Sequence changes in a nanobody modelled against an Ammoniphilus GAF domain-containing protein

Target, GAF domain-containing protein from Ammoniphilus (possibly one domain of it): MSMAADIVTLELIAAVHQVTEVDQTTYDHLVHRLQNQVAHFDWVGIYLLDSLNEYDLKASSGDQMPESIARKAILQVPITSSCEEVLGRITVTSKTAIAFDESDYTSLEALAYEIGKKVEQSLKNHQ
Binder, starting nanobody of 121 residues: QVQLVESGGGLVQAGGSLRLSCTASGYTFSLYVLAWYRQAPGKERELVAAISFTGRTYYADSVKGRFTISRDNTKNTVSLQMDSLKPEDTAVYYCNAKDVVSISPKLDDFWGQGTQVTVSS

A model of the two together, with the target as the first chain:
């Protein structure tokens, strides 16, 4: 049964709050839950920036981001720090040409913001 | 090719105000995180204020309550209203735009040439 993105992301935000650091198991859980439970989320990837400002794929719900998809079939939000520095991104694609709605966007942005706080804290802890 | 042009800098007395503006050509700002940075001589460039592409704002502690960042996506403009200016605000101020929507493998960002703000005591 498909769930609304806002419900799924609220549950995932709670899960992110429960961990001290976001590790690979957490990234895998996030992408698979989003893809499995939101019907129009057909591929989900989470990327973090490396020291050269290149996006490094940390987890994905499938092997590859689908090729040759319509621009409106891609939803992307930045993962940002408390000072709005870009730390990474979440990318979602759909097999349909239906545009993502505002609830999809705001829900993913809220999740990305919470991930960003944990990533920022982890970076400070390991300096 | 994105070009950012700052304006509004100058010399002002402590306690005064300035409004900085930055306009982009070639691209729509609605797809960017926008920020103002500043750099005083001999110091590293530091973040002053940022505004996400959804409108969430951040301010450095040293300027909070005195500076206001805003964006106008229809005019491709980001502004920094600076009130209650202090001599320690003296710096070159830079506009920055980060593309957060493209699927590029690398974070693309763009910088203006800077505008001088000088606050005399």
């Amino acid at each position: 049964m498909s769930m609304a993105a806002d419900i799924v992301t609220l549950e995932l935000i709670a899960a992110v709050h429960q961990v001290t650091e976001v590790d690979q198991t957490t990234y895998d859980h996030l992408v698979h839950r989003l893809q499995n439970q939101v019907a129009h989320f057909d591929w989900v990837g989470i990327y973090l920036l490396d020291s050269l400002n290149e996006y490094d794929l940390k987890a994905s719900s499938g092997d590859q981001m689908p090729e040759s998809i319509a621009r409106k079939a891609i939803l992307q939000v930045p993962i940002t720090s408390s000072c709005e520095e870009v730390l990474g991104r979440i990318t979602v694609t759909s097999k349909t040409a239906i545009a993502f709605d505002e609830s999809d966007y705001t829900s993913l942005e809220a999740l990305a913001y919470e991930i960003g706080k944990k990533v920022e804290q982890s970076l400070k802890n390991h300096q | 090719q994105v070009q950012l042009v700052e304006s509004g800098g100058g010399l002002v007395q402590a306690g005064g105000s300035l409004r900085l503006s930055c306009t982009a050509s070639g691209y729509t700002f609605s797809l960017y995180v926008l920020a103002w940075y500043r750099q005083a001589p001999g110091k590293e460039r530091e973040l002053v204020a940022a505004i996400s592409f959804t409108g969430r704002t951040y301010y450095a502690d040293s300027v909070k309550g005195r500076f206001t960042i805003s964006r106008d996506n229809t005019k491709n403009t980001v502004s920094l209203q600076m009130d209650s200016l202090k001599p320690e605000d003296t710096a070159v101020y830079y506009c920055n735009a980060k593309d957060v929507v493209s699927i590029s493998p690398k974070l693309d960002d763009f910088w203006g040439q800077g505008t001088q703000v000088t606050v005399s005591s």

Residues are numbered sequentially along each chain, not by an antibody scheme. The target site combined helix residues (Y105, E109, Y113), strand residues (including L49, N53, E54, Y55, I74, Q76, P78 and R89) and loop residues (including M65, C83, E84 and V86). It therefore offered greasy patches beside acidic ones. In the starting model, binder CDR2 faced the acidic part: T54 bonded to E109, and R56 formed salt bridges with E84 and E109. Binder CDR3 ran along the strands, with L107 against L49, Y55 and V86, and several backbone hydrogen bonds nearby.

Every effect on binding reported here rests on a computed interface score, not an experiment, and the structures are computed models too. Each variant was compared with the reference, the best design up to that point.

1. The first variant carried T54->D + V101->E. In the reference, T54 in CDR2 lay against target Y105 and E109 and hydrogen-bonded to E109, while V101 in CDR3 made a backbone hydrogen bond to Q76. The variant ranked far lower, and the reference stood. Neither new residue could be placed reliably. A likely contributor is charge: D54 would put a second acid beside E109.

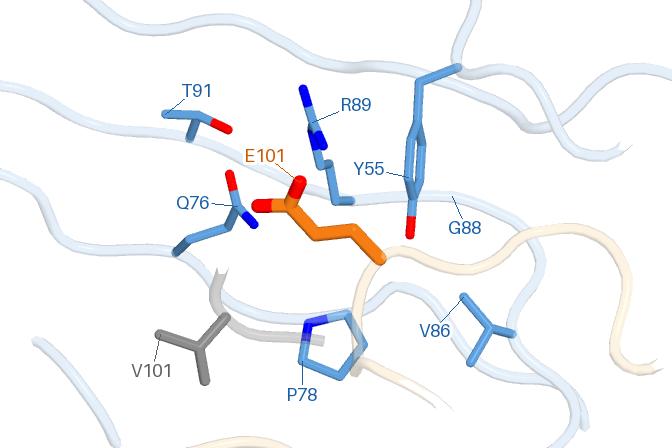
Close-up of V101->E, laid onto the earlier design's pose, near target Q76, P78 and R89; the old side chain is gray, the new one orange and the target blue. In every panel, a dashed line is a polar contact in that particular model; some don't hold up in repeat predictions, and the text doesn't count them.

2. The next variant was A50->V + S102->T. A50, in CDR2, rested on target E84; S102, in CDR3, made a backbone hydrogen bond to Q76. The pair brought a predicted loss and was not kept. V50 still rested on E84, but T102 had only slight contact with Q76, and framework L47 lost its contact with C83. The added bulk may have shifted neighboring residues.

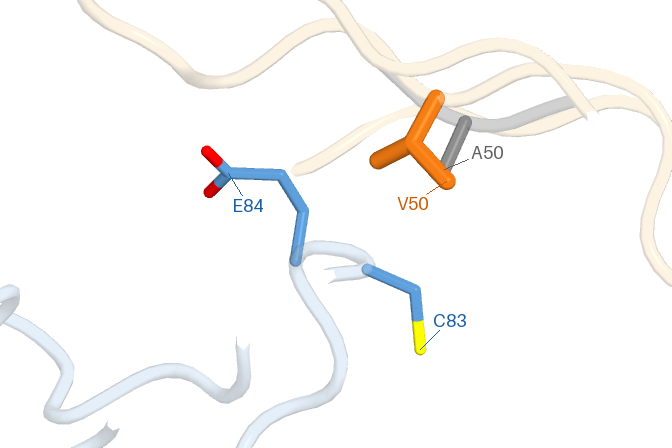
Close-up of A50->V near target C83 and E84.

3. This variant combined T54->M + K98->Y + L107->K. T54 made the E109 contacts described above, and K98 touched V86 only lightly. L107 lay against L49, Y55 and V86 and paired with N53 through a backbone-to-backbone hydrogen bond. The trio was predicted to be severely damaging, so the reference did not change. No new contact could be assigned with confidence. Placing the charged K107 among greasy neighbors probably contributed.

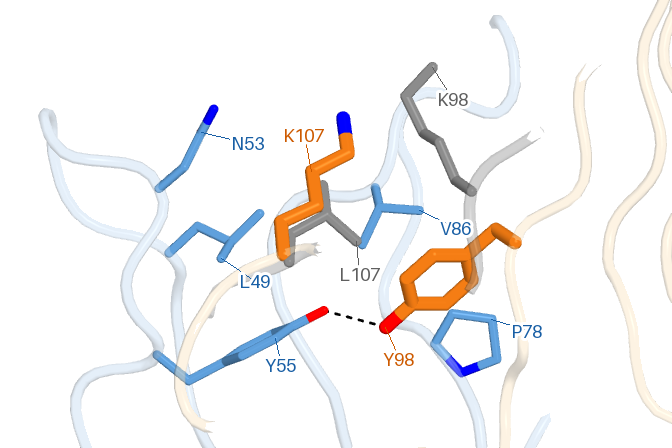
Close-up of L107->K and K98->Y near target L49, Y55 and V86.

4. Three mutations came together: F29->I + T54->S + I103->L. F29, in CDR1, had no steady target contact; T54 touched Y105 and E109; I103, in CDR3, lay against M65 and I74. The variant ranked higher and became the new reference, carrying all three changes. S54 kept the hydrogen bond to E109 without the surrounding packing, L103 kept both its neighbors, and F53 gained contact with E109. These modest shifts do not clearly explain the predicted gain or show which mutation produced it.

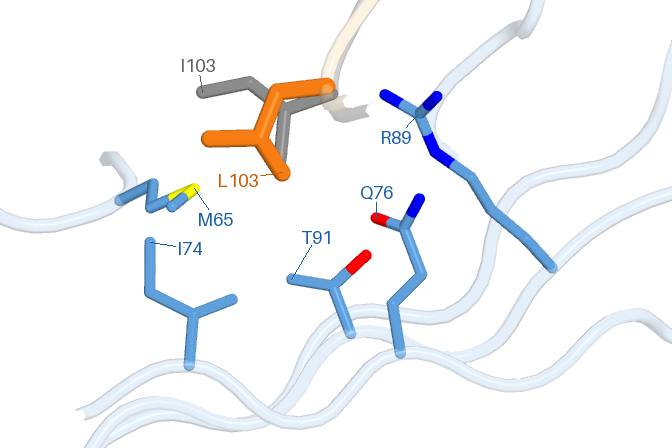
Close-up of I103->L near target M65, I74 and R89.

5. F53->W + L107->A followed. F53, in CDR2, lay against target V77, Y105 and E109, and L107 held its place among L49, Y55 and V86 with its backbone pairing to N53. A large predicted loss resulted, and the reference was retained. Neither replacement had a dependable position. Alanine is much smaller than leucine, so lost greasy contact at 107 is a plausible factor.

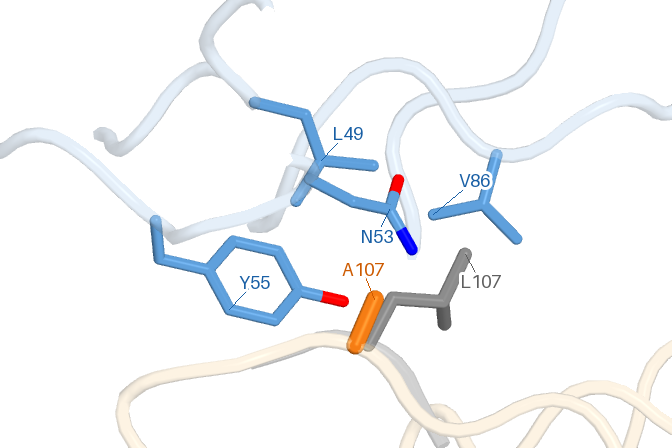
Close-up of L107->A near target L49, N53, Y55 and V86.

6. L103->Q + S104->Y changed two adjacent CDR3 residues. L103 lay against M65 and I74, while S104 made a backbone hydrogen bond to R89. The variant ranked far lower and was dropped. The model did not settle either new residue. Polar glutamine probably suits the greasy surroundings of M65 and I74 less well than leucine, although the effect of Y104 cannot be separated.

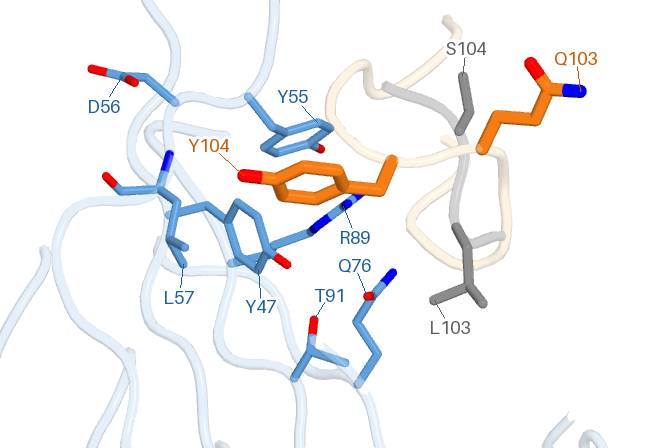
Close-up of L103->Q and S104->Y, laid onto the earlier design's pose, near target Y55, Q76 and R89.

7. S54->R + V101->G + L103->I was tested next, the last mutation restoring the starting residue. S54 hydrogen-bonded to E109, V101 lightly touched R71 and Q76, and L103 contacted M65 and I74. The combination was predicted to be strongly damaging, leaving the reference in place. Its new contacts could not be resolved. Opposite charge might have favored R54 near E109, but its side chain may be too large for the space serine occupied.

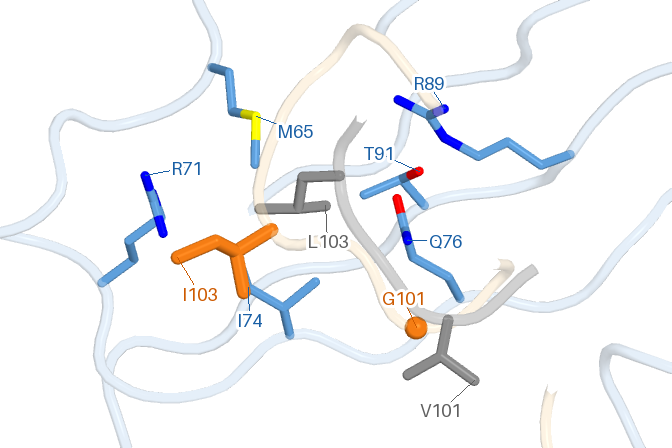
Close-up of L103->I and V101->G near target M65, R71 and I74.

8. V101->Y + L107->W enlarged two CDR3 side chains. V101 had light contact with R71 and Q76; L107 had its usual neighbors, L49, Y55 and V86, plus the backbone pairing with N53. The variant ranked far lower and was not carried forward. W107 preserved all of those contacts and added packing against N53, but Y101 touched only Q76, and V100 lost its backbone hydrogen bond to Q76. The extra bulk may have disturbed the loop, even though L107's contacts survived.

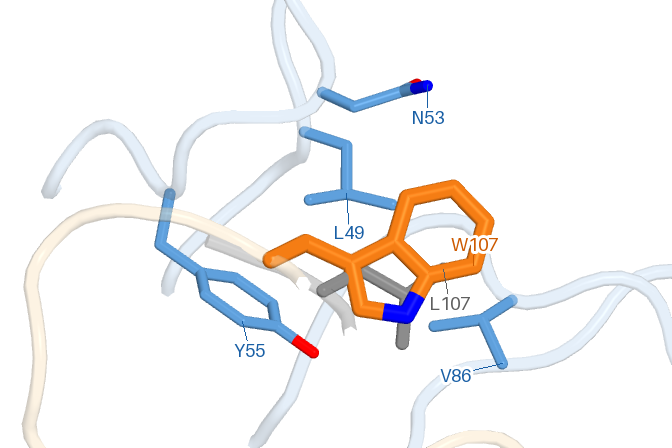
Close-up of L107->W near target L49, N53, Y55 and V86.

9. In F53->L + K106->R, the first residue had contacted V77, Y105 and E109, and the second, in CDR3, had lain against E54. The pair was predicted to be tolerated, with essentially no change in rank, and the reference stayed. L53 kept only Y105. R106 touched N53 and E54 and formed a salt bridge with E54, while R56 lost its salt bridge to E109. These gains and losses may have offset one another.

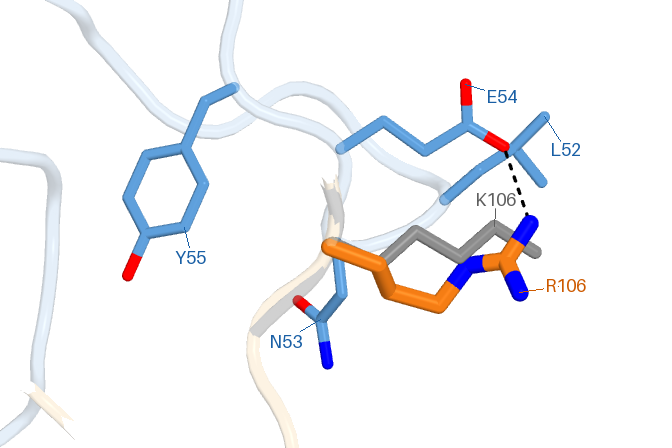
Close-up of K106->R near target N53, E54 and Y55.

10. K106->R returned, now with D109->I. K106 lay against E54, and D109, near the end of CDR3, had no steady target contact. The pair was predicted to be advantageous, and both mutations entered the new reference. R106 again contacted N53 and formed a salt bridge with E54, I109 lightly touched N53, and V100 gained contact with V86. The opposite charges of R106 and E54 may have helped, but the same salt bridge had accompanied no net change in the previous variant.

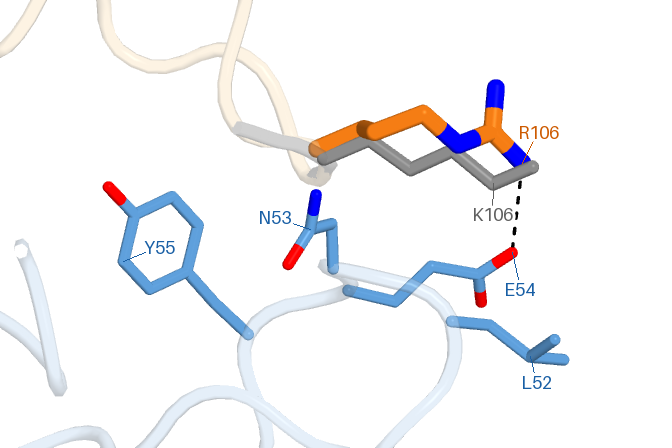
Close-up of K106->R near target L52, N53 and E54.

11. S104->E + I109->T came next. S104 made its backbone hydrogen bond to R89, and I109 had only light contact with N53. The variant ranked lower, and the reference was unchanged. E104 kept the backbone bond but formed no salt bridge with R89, while T109 lost steady contact with the target. Less greasy surface at 109 may have contributed; the contacts reveal little more.

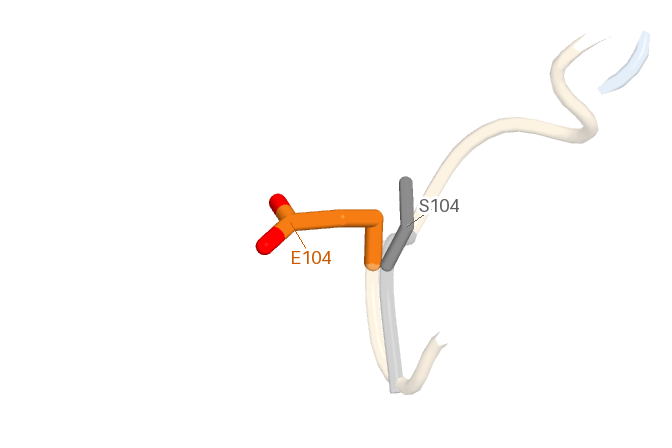
Close-up of S104->E, with no target residue near enough to be drawn.

12. F53->Y + L103->F altered two greasy positions. F53 lay against Y105, and L103 against I74. Rank was practically unchanged, and the reference was kept. Y53 still contacted Y105, while F103 reached Y47, I74, R89 and T91. Both replacements kept an aromatic or greasy character, which may explain why they were tolerated, but the wider contacts of F103 brought no predicted gain.

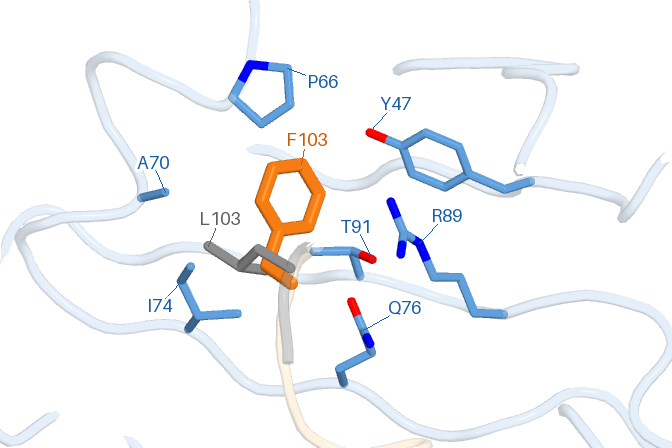
Close-up of L103->F near target Y47, I74, R89 and T91.

13. S54->E + R56->K + L107->V touched three contact positions. S54 hydrogen-bonded to E109. R56 hydrogen-bonded to T80, formed a salt bridge with E84 and lay against Y113. L107 kept its greasy neighbors and its backbone pairing with N53. A large predicted loss followed, and none of the changes was adopted. The new contacts were too uncertain to describe. Repulsion between E54 and target E109 is one likely contributor.

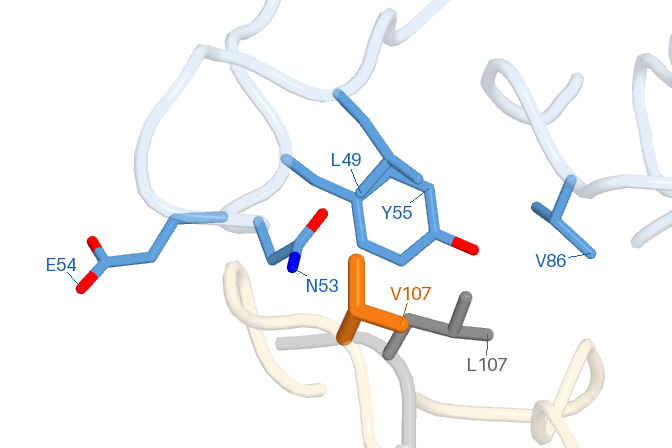
Close-up of L107->V near target L49, N53, Y55 and V86.

14. A50->P + Y58->F + R106->K combined two CDR2 mutations with a return to the starting lysine. A50 rested on E84, Y58 on C83, and R106 on N53 and E54, with a salt bridge to E54. The trio ranked level with the reference, which remained in use. P50 and F58 kept their partners, whereas K106 kept only packing against E54. The salt bridge at 106 may therefore add little to predicted binding.

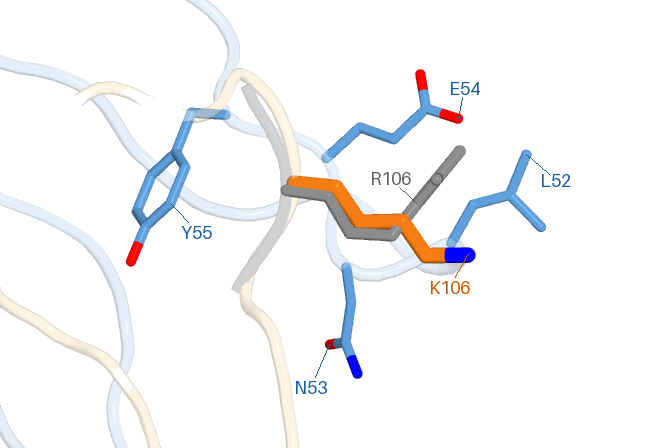
Close-up of R106->K near target N53, E54 and Y55.

15. V33->I + S52->G followed. V33, in CDR1, lightly touched P78 and E84; S52, in CDR2, had similarly light contact with E84 and E109. The variant ranked higher, and both mutations joined the reference. I33 extended its light contacts to T80 and V86, while G52 kept only E84. R56 lost its salt bridge to E84, and V100 its contact with V86. The slightly larger greasy side chain at 33 may have outweighed those losses, though S52->G was not tested separately.

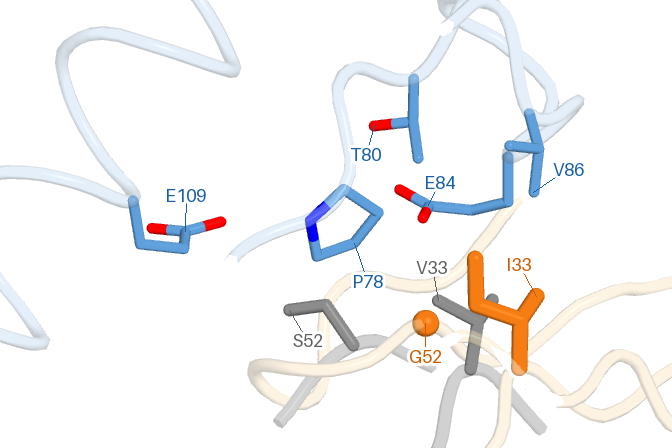
Close-up of V33->I and S52->G near target P78, T80, E84 and V86.

16. L31->D + V101->L was next. L31, in CDR1, had no steady target contact, and V101 now made a backbone hydrogen bond to R71. The pair produced no appreciable predicted change, so the reference held. D31 also lacked steady contact, L101 retained the bond to R71, and S102 gained a backbone hydrogen bond to R89. Valine and leucine are similarly greasy, which may be why the swap at 101 mattered little.

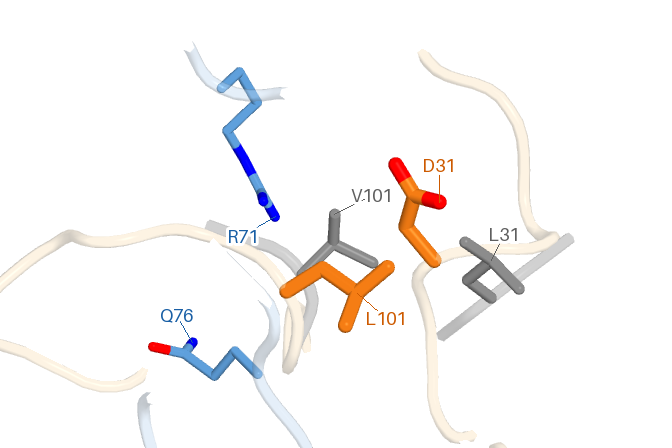
Close-up of V101->L and L31->D near target R71 and Q76.

17. F53->L + V101->L paired two mutations already seen in other combinations. F53 lay against P78 and Y105, and V101 made its backbone bond to R71. The result was again a near tie, and the reference was not replaced. L53 kept P78 but lost Y105, while L101 preserved the bond to R71. A greasy side chain at 53 may be sufficient even without the aromatic ring.

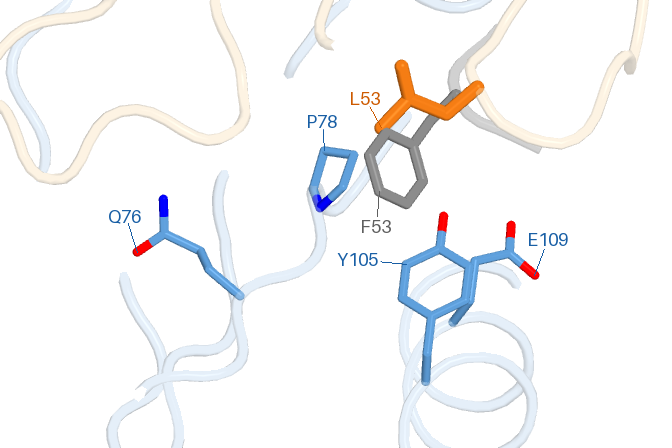
Close-up of F53->L near target P78, Y105 and E109.

18. I33->L + V100->F was the remaining variant. I33 lightly touched P78, T80, E84 and V86; V100 made a backbone hydrogen bond to Q76 and lay against P78. The pair brought a predicted loss and was rejected. L33 lost P78. F100 kept its earlier contacts and added V86 and R89, but L47 lost C83, R56 lost its salt bridge to E109, and V101 lost its bond to R71. The larger ring may have displaced these neighbors.

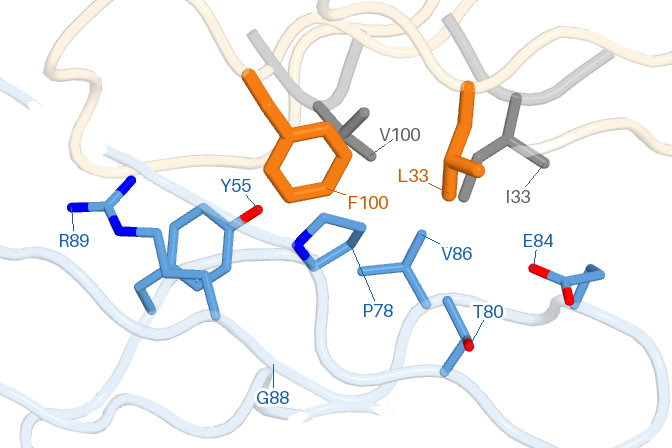
Close-up of V100->F and I33->L near target P78, V86 and R89.

The best design was thus the reference set by variant 15, carrying F29->I, V33->I, S52->G, T54->S, I103->L, K106->R and D109->I. It ranked far higher than the starting nanobody, and its interface was modelled with confidence.

Final binder sequence: QVQLVESGGGLVQAGGSLRLSCTASGYTISLYILAWYRQAPGKERELVAAIGFSGRTYYADSVKGRFTISRDNTKNTVSLQMDSLKPEDTAVYYCNAKDVVSLSPRLDIFWGQGTQVTVSS

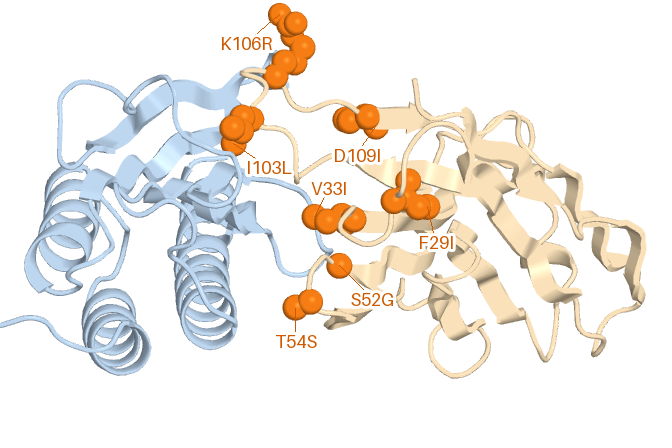
The whole final complex, with the target pale blue, the binder pale orange and the side chains that differ from the start shown as orange spheres.

For this target, the predictions favor a greasy CDR3 anchor and a compact, polar contact in CDR2. Leucine at binder 107 fits among target L49, Y55 and V86; lysine, alanine, tryptophan and valine there all appeared in variants that ranked far lower, though never alone. At 54, a small hydroxyl side chain suits E109. Aspartate, glutamate, methionine and arginine all coincided with large losses, again in company, so acids and bulky side chains are best avoided there. Arginine at 56 complements E109 and lies against Y113; lysine was tried only within a failing trio.

Position 103 favors a greasy residue near I74, with leucine or phenylalanine accepted, while 53 accepts phenylalanine, tyrosine or leucine. At 101, valine and leucine are interchangeable in the predictions. Positions 100, 101, 102 and 104 contribute backbone hydrogen bonds, so a substitution may matter by disturbing the loop even when its side chain makes little contact. A basic residue at 106 suits E54, with no clear preference between arginine and lysine. Isoleucine at 33 and 109 belongs to the best design, but its separate contribution remains unknown. More contacts did not reliably mean a better rank: the predictions favor side chains that fit without disturbing their neighbors.